The target is a bacterial DUF1844 domain-containing protein.

Target sequence, whose residues are named without a prefix: MKKPSESAVDLKYLINHAISDMEITQSEYQQIMDMALSDGIIDQEEKALLAQFQEMISNGTVKRVRG

Starting antibody Fv, with the heavy (H:) and light (L:) chains each numbered sequentially: VH: EVHLVESGGALVKPGGSLKLSCAASGFTSNVNSLSWVRQTPDKRLEWVATINLLLNLIYYPDSVKGQFTISRDNAKNTLYLQMSSLKSEDTAMYYCSIKKKIDKDYWGQGTSVTVSS VL: DVLMTQTPLSLPVSLGDQASISCKSSQSLLYYYGITDLEWYLQKPGQSPKLLVYKVSKRLSGVPDRFSGSGSGTDFTLKISRVEAEDLGTYYCFQSYGLTYAFGGGTKLEIK

This is the structural model for those sequences.
Amino acid sequence: MKKPSESAVDLKYLINHAISDMEITQSEYQQIMDMALSDGIIDQEEKALLAQFQEMISNGTVKRVRG
Amino acid sequence: EVHLVESGGALVKPGGSLKLSCAASGFTSNVNSLSWVRQTPDKRLEWVATINLLLNLIYYPDSVKGQFTISRDNAKNTLYLQMSSLKSEDTAMYYCSIKKKIDKDYWGQGTSVTVSS
Amino acid sequence: DVLMTQTPLSLPVSLGDQASISCKSSQSLLYYYGITDLEWYLQKPGQSPKLLVYKVSKRLSGVPDRFSGSGSGTDFTLKISRVEAEDLGTYYCFQSYGLTYAFGGGTKLEIK
């Protein structure tokens, strides 16, 4: 239950929470992607944020682990 | 390890300005956030400025928003806090902190700021 | 703004006692997916604060298992099952709900 005007803050907070130990579970990854999709059209800031997040995973900065 | 040394703390009159510096050395790659935290004489802690590099976000609490500016110089591995319109309630020990992740969180020794007539 | 209230302000103990420190927030820290970001710091005299517990109950590597964090919503607790001399100092709770940040007022754990 989030207000539309808070969607970018919610995505930032959820990512910050999930990667605090630089590890991410599949469940946490899916939560982030579900949050991003719930906003409908993703603005440029959210696109950049998601690209940076996915890059951190693909380059090993954030390690995937079993939940 | 990362070592942090704050400097620039001083006695300043109300209304004055001061710029604090935090020099980082050691293994300074992969930093996720850069922060200033102050501790007032009554031992209360306040997180007063943060750059979250992963989220491209700068945070200030309402108490210092518009008054403090956090910045950094990547070439010098230095974090700054520009403070203006200083008030007696800004009297505190100011710590810098950098975080690579939750269990790799590094703090300096602090630098003392006193705002007094 | 979320206000964090700690009790007690001072907690005198004997070594070997159990200690319990309470932290209350002015609003629920429960977020989507059951997420709660509540941390506990210890500051020993002459030192900077050090993180002990994050996400309510997760101890950092190297933090003894006599430290136990718990709670939900607005009410959180840090327990120390057997206080040792190195546990003395001031404990702070900390919240980062919605990327806002606030510490509690602190609890000084000291020898009676």

All structures and binding effects described here are computer predictions, not measurements.

The first mutant, L:I35G/L:Y54R, is predicted to bind far worse than the starting design, which remains the template. L:Ile35 in CDR-L1 rests against His17 on a target helix, while the framework residue L:Tyr54 only grazes Ser20 and Asp21. Glycine removes a hydrophobic side chain, and arginine adds a long, charged one. The mutant has no reliable modelled pose, and either mutation could be responsible.

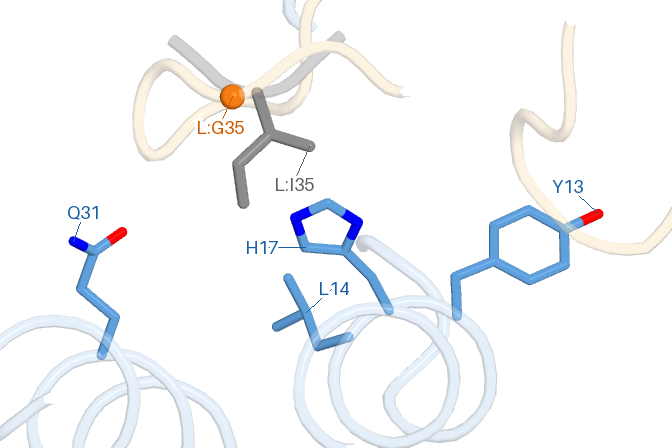
L:I35G near target Tyr13, Leu14, His17 and Gln31, with the old side chain in gray, the new in orange and target residues in blue. The close-ups each come from a single predicted structure, whose polar contacts are dashed; the description keeps to bonds found in a majority of the models.

H:I102V leaves predicted binding about the same and is not kept. This CDR-H3 residue lies against Ser20 and Asp21, and its backbone hydrogen-bonds to the backbone of Ser20. Valine preserves all of this, so the extra methyl group of isoleucine appears to contribute little.

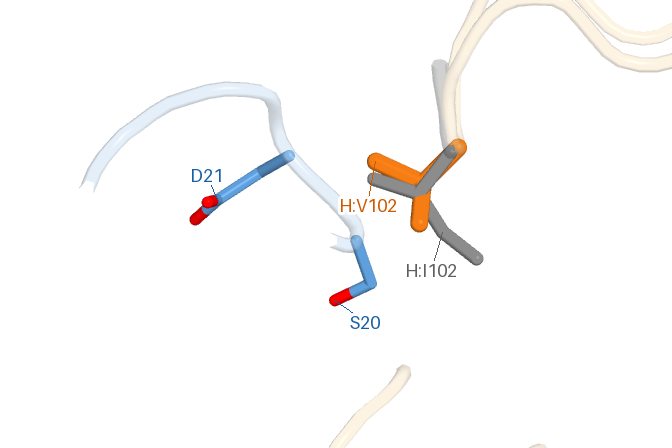
H:I102V beside target Ser20 and Asp21.

H:N32F also makes little difference to the prediction, and the template stands. In CDR-H1, the asparagine touches Met22, whereas the phenylalanine settles on Ile19 and Ser20. Elsewhere, H:Leu55 reaches Ile19 and L:Tyr32 reaches Asp10. The new packing may simply offset what is given up at Met22.

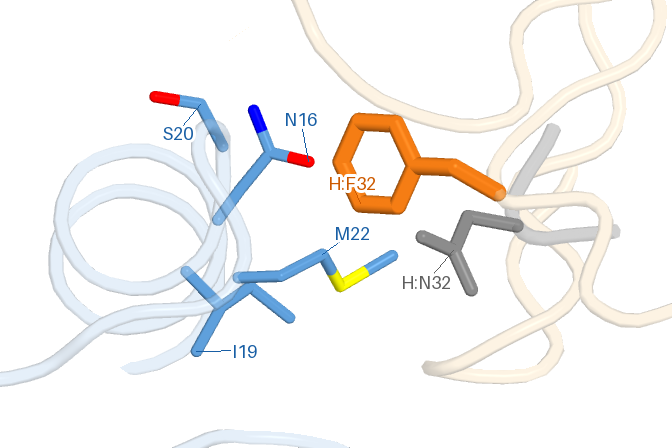
H:N32F with target Asn16, Ile19, Ser20 and Met22.

The calculation strongly disfavors H:S29F/L:D37N. H:Ser29 in CDR-H1 has no lasting contact with the target, but L:Asp37 in CDR-L1 sits against Tyr13 and His17 and hydrogen-bonds to both. Asparagine has a similar shape but no charge, and it swaps an acceptor oxygen for a donor group. That could upset these bonds, although a bulky H:Phe29 might also disturb its own loop. No dependable pose emerges to settle the matter.

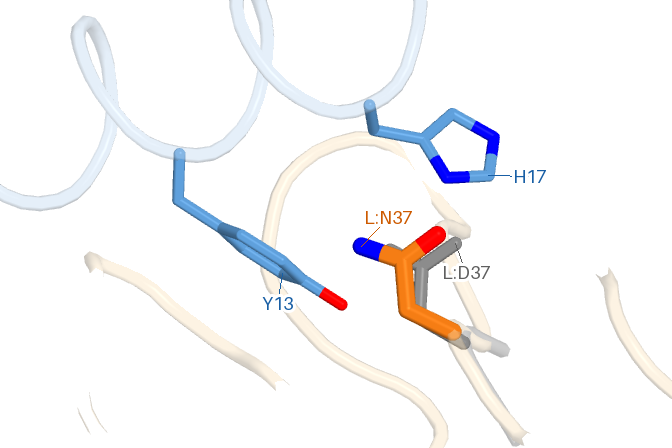
L:D37N near target Tyr13 and His17, with the mutant superimposed on the template's pose.

L:S96T/L:G98K is predicted to bind better and becomes the template. Both positions are in CDR-L3. L:Thr96 only brushes Tyr13, as the serine did. L:Gly98 made slight contact with Val9 and Tyr13, whereas the lysine lies along Tyr13 and forms a salt bridge with Asp10. H:Leu55 also picks up Leu49, and L:Tyr32 leaves Lys2. The charge pair is an attractive explanation, but this mutant alone cannot divide the credit between its mutations.

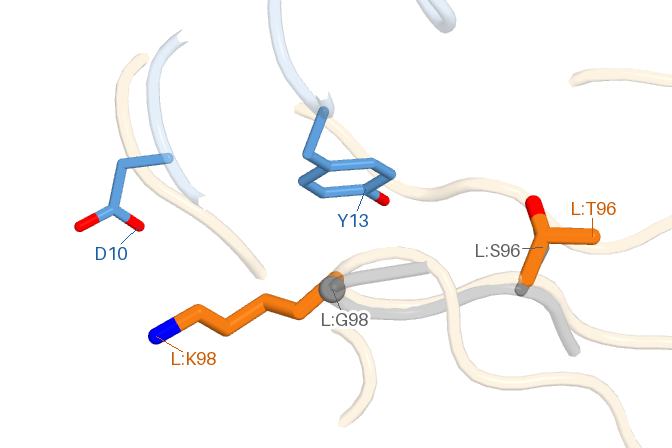
L:G98K and L:S96T beside target Asp10 and Tyr13.

Predicted binding is much weaker for L:Y31G/L:D37E, which is discarded. In the template, L:Tyr31 of CDR-L1 hydrogen-bonds to Asp10 and leans on Tyr13, while L:Asp37 holds Tyr13 and His17. Glycine strips away the whole aromatic side chain, and glutamate lengthens the acidic one by a carbon. The model cannot place this mutant with confidence, so the result does not show which change matters more.

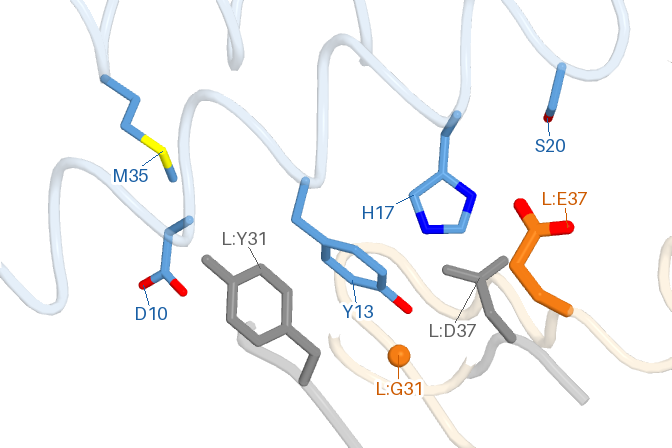
L:D37E and L:Y31G with target Asp10, Tyr13, His17, Ser20 and Met35.

H:V31N/L:T96S is essentially neutral in the calculation, so the template keeps H:Val31 and L:Thr96. Neither valine nor asparagine at H:31 in CDR-H1 engages the target steadily, and either residue at L:96 just skims Tyr13. H:Lys101 gains contact with Asp21. Since the serine returns at no evident cost, the earlier gain probably comes from L:Lys98.

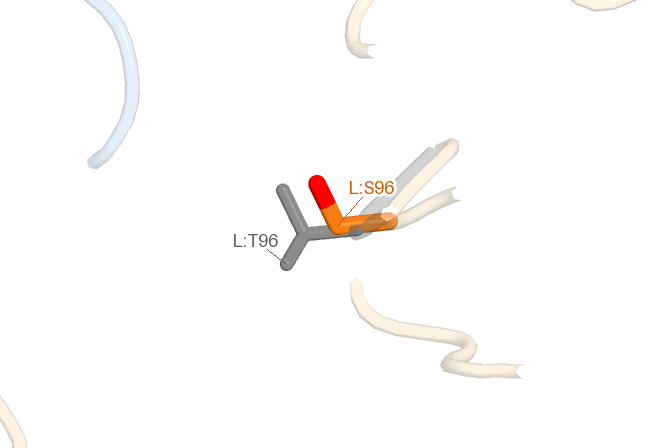
L:T96S, with no target residue near enough to be drawn.

L:I35N is predicted to weaken binding severely and is dropped. The template's isoleucine packs against the rings of Tyr13 and His17, and with asparagine no convincing pose is found. A polar amide is costly to bury and probably covers these rings poorly. This single mutation shows that L:35 is sensitive, and it suggests that losing the isoleucine could also account for the first mutant's result.

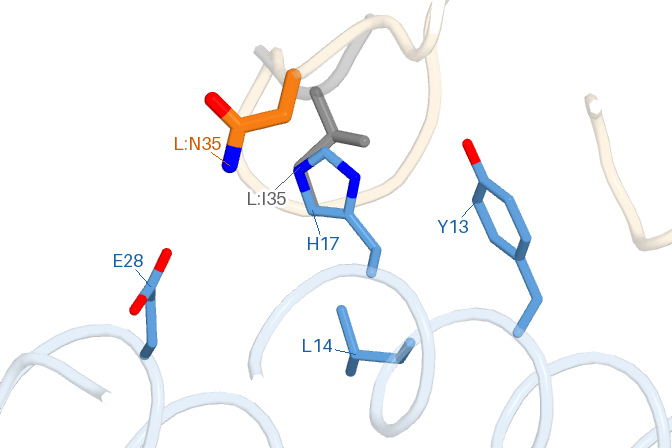
L:I35N among target Tyr13, Leu14, His17 and Glu28.

L:Y97E is predicted to bind worse than the template. The tyrosine in CDR-L3 hardly reaches Tyr13, while the glutamate both packs against it and hydrogen-bonds to it. However, neighboring L:Lys98 loses its salt bridge to Asp10 and its contact with Tyr13. An acid next to the lysine may compete for its charge or shift the loop. A new hydrogen bond has to be weighed against what it displaces.

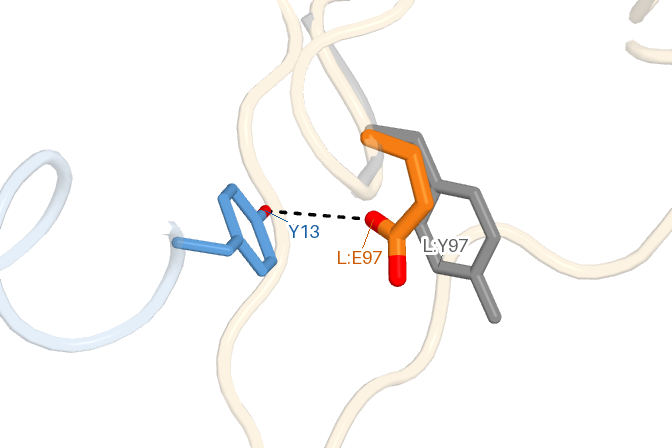
L:Y97E next to target Tyr13.

L:K98D is likewise disfavored by the calculation, and the lysine stays. Aspartate replaces the salt bridge with a negative charge close to Asp10 and gives up the packing on Tyr13. Farther away, L:Tyr33 gains a hydrogen bond to the Gln31 backbone and H:Leu55 loses Leu49. Turning attraction into repulsion is the likely cause, which supports a positive charge at L:98.

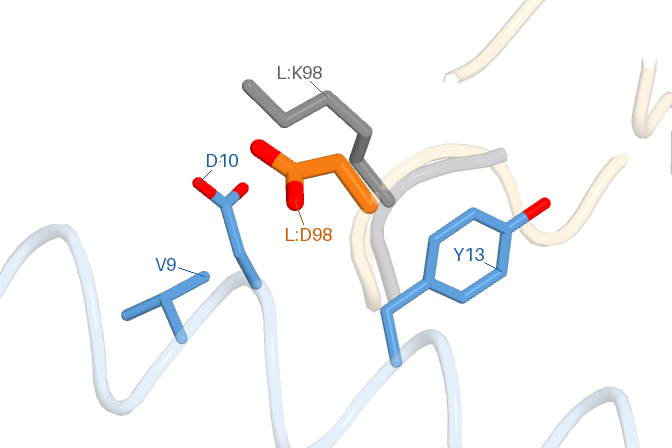
L:K98D with target Val9, Asp10 and Tyr13.

Predicted binding is stronger with L:Y31F, and this mutant becomes the template. Removing the hydroxyl sacrifices a hydrogen bond to Asp10, but the ring now packs against Asp10, Leu14 and Met35 as well as Tyr13. L:Tyr33 also bonds to the Gln31 backbone and H:Lys101 touches Asp21, while H:Leu55 loses Leu49. A wholly nonpolar ring seems to fit better against the leucine and methionine, and Asp10 still has L:Lys98 as a partner.

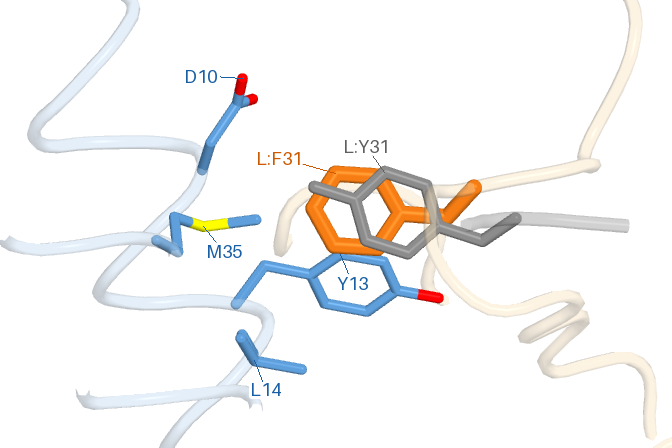
L:Y31F among target Asp10, Tyr13, Leu14 and Met35.

L:D37Y is predicted to weaken binding and is not adopted. Tyrosine still contacts Tyr13 and His17, but hydrogen-bonds only to His17. The effects spread: H:Ile102 loses its backbone bond to Ser20, H:Leu54 leaves Met56 and L:Lys55 leaves His17, although H:Asn32 gains Ser20. The large ring may nudge the antibody out of position, and the missing negative charge may also matter.

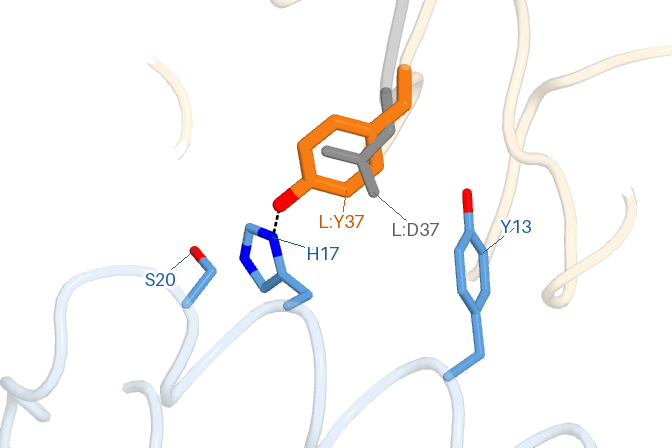
L:D37Y near target Tyr13, His17 and Ser20.

With L:Y97F, predicted binding is practically unchanged, so the tyrosine is retained. Phenylalanine packs on Tyr13, which the tyrosine only brushed, and the L:Lys98 salt bridge survives. The hydroxyl seems dispensable here, and this position tolerates either ring better than glutamate.

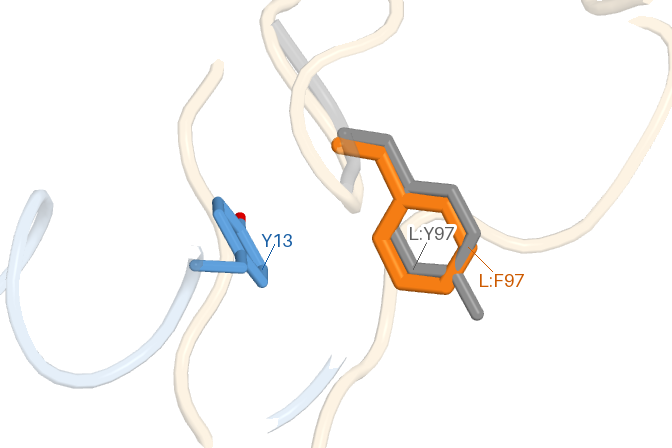
L:Y97F beside target Tyr13.

L:K98R is predicted to bind about as well as the template, which keeps its lysine. Both side chains touch Val9 and form a salt bridge with Asp10. Arginine adds packing on Tyr13, and the H:Leu54 backbone gains a hydrogen bond to Gln52, without a clear benefit. Taken with the aspartate result, this suggests that a long, positive side chain matters more than the choice between the two.

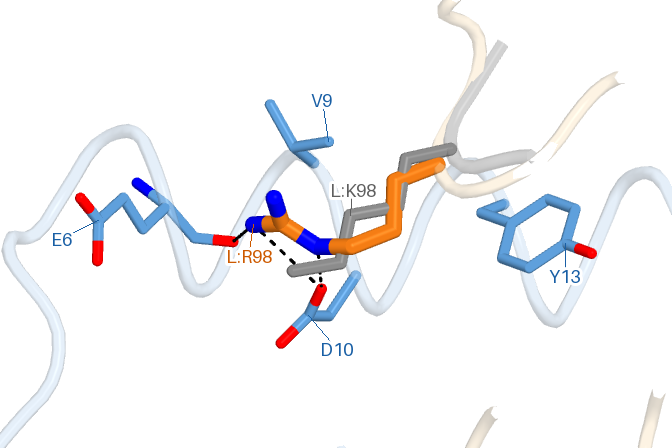
L:K98R with target Glu6, Val9, Asp10 and Tyr13.

The calculation disfavors L:Y33Q, leaving the template as it is. L:Tyr33 in CDR-L1 packs on Leu14 and Gln31 and hydrogen-bonds to the Gln31 backbone. Glutamine still touches and hydrogen-bonds to Gln31, and L:Tyr32 now contacts that residue too, but the packing on Leu14 disappears. Polar contact apparently cannot replace a ring covering this hydrophobic side chain.

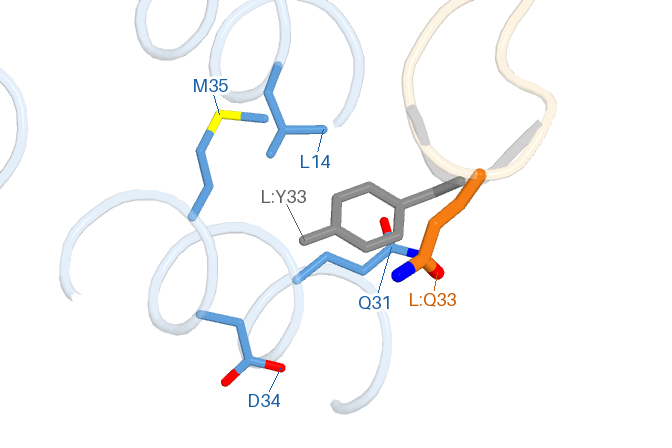
L:Y33Q near target Leu14, Gln31, Asp34 and Met35.

L:D37E on its own has little effect on predicted binding and is not carried forward. Glutamate keeps the packing on Tyr13 and His17 and the hydrogen bond to His17, while L:Tyr97 gains contact with Tyr13. It lacks the hydrogen bond to Tyr13, so losing that bond is unlikely to explain the L:D37Y result by itself. This also points to the glycine as the main problem in L:Y31G/L:D37E, though the template has changed since then.

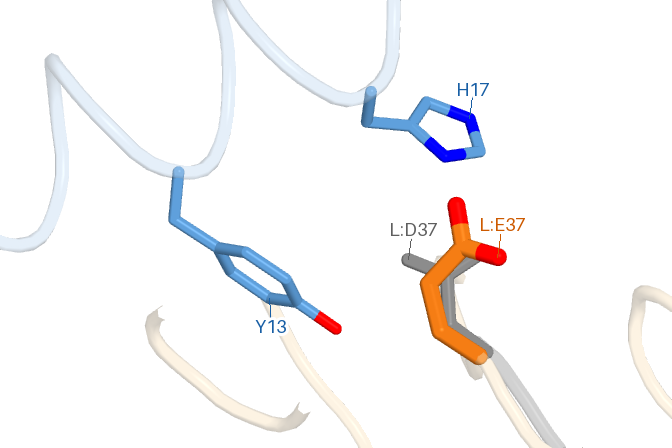
L:D37E beside target Tyr13 and His17.

H:N32F, made again on the current template, is predicted to strengthen binding and is kept. Here the asparagine has only fleeting contact with Ile19 and Ser20, while phenylalanine packs against both and against Asn16. H:Leu55 regains Leu49, and H:Ile102 adds packing on Ser20. This time the ring seems to fill underused space with no Met22 contact to surrender. A mutation that is neutral in one background can therefore be worth retesting in another.

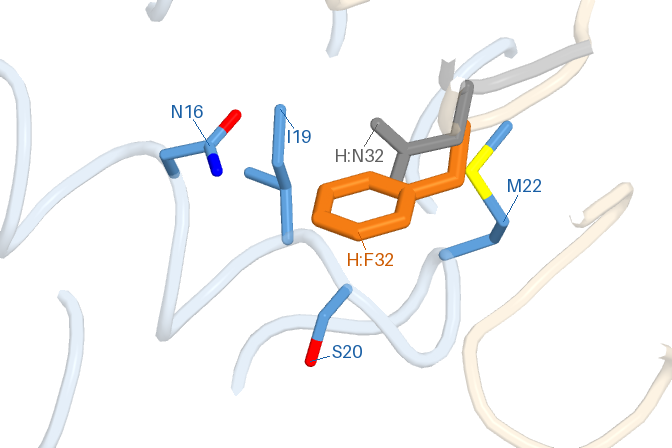
H:N32F with target Asn16, Ile19, Ser20 and Met22.

This last mutant is the best design overall. It carries H:N32F/L:Y31F/L:S96T/L:G98K, has a confidently modelled interface, and is predicted to bind far better than the starting antibody.

Final sequence: VH: EVHLVESGGALVKPGGSLKLSCAASGFTSNVFSLSWVRQTPDKRLEWVATINLLLNLIYYPDSVKGQFTISRDNAKNTLYLQMSSLKSEDTAMYYCSIKKKIDKDYWGQGTSVTVSS VL: DVLMTQTPLSLPVSLGDQASISCKSSQSLLFYYGITDLEWYLQKPGQSPKLLVYKVSKRLSGVPDRFSGSGSGTDFTLKISRVEAEDLGTYYCFQTYKLTYAFGGGTKLEIK

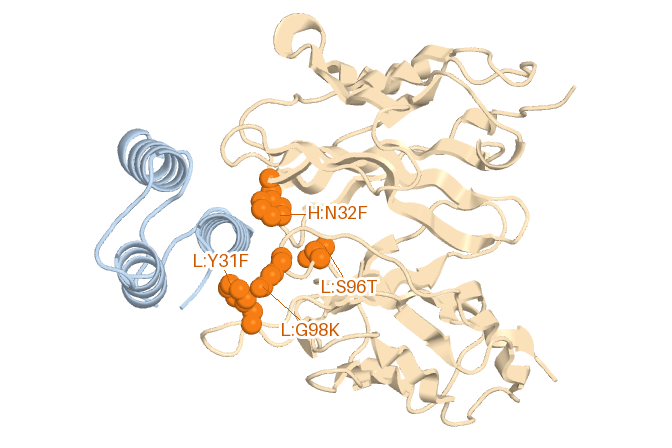
The final complex, with the target in pale blue, the antibody in pale orange and side chains that differ from the start as orange spheres.

Against this target, the predictions favor nonpolar packing along the helix that runs through Asp10, Tyr13, His17 and Ser20, supported by well-placed charges. CDR-L1 carries much of this. The preferred residues are phenylalanine at L:31 against Tyr13, Leu14 and Met35, tyrosine at L:33 over Leu14 and Gln31, and isoleucine at L:35 against Tyr13 and His17. L:37 does best with aspartate or glutamate bonded to His17. In CDR-L3, lysine or arginine at L:98 pairs with Asp10, and either tyrosine or phenylalanine suits L:97.

On the heavy chain, phenylalanine at H:32 is favored over Asn16, Ile19 and Ser20 once the light-chain mutations are present. H:102 holds Ser20 through its backbone and accepts isoleucine or valine. The final model also uses the CDR-H2 leucines H:Leu53, H:Leu54 and H:Leu55 to cover Ile15, Met22, Leu49 and Met56, with backbone hydrogen bonds to Gln52, while L:Leu99 lies on Lys12, Tyr13 and Asn16. These leucines were never mutated, so their importance is inferred from the structure alone.

The calculations argue against acids at L:97 or L:98, polar amides at L:33 or L:35, and a bulky ring at L:37. Glycine at L:31 or L:35 and asparagine at L:37 also look risky, although each appears only alongside another mutation. Overall, the predictions favor keeping the target's hydrophobic side chains covered and Asp10 paired with a positive charge, even at the cost of an individual hydrogen bond.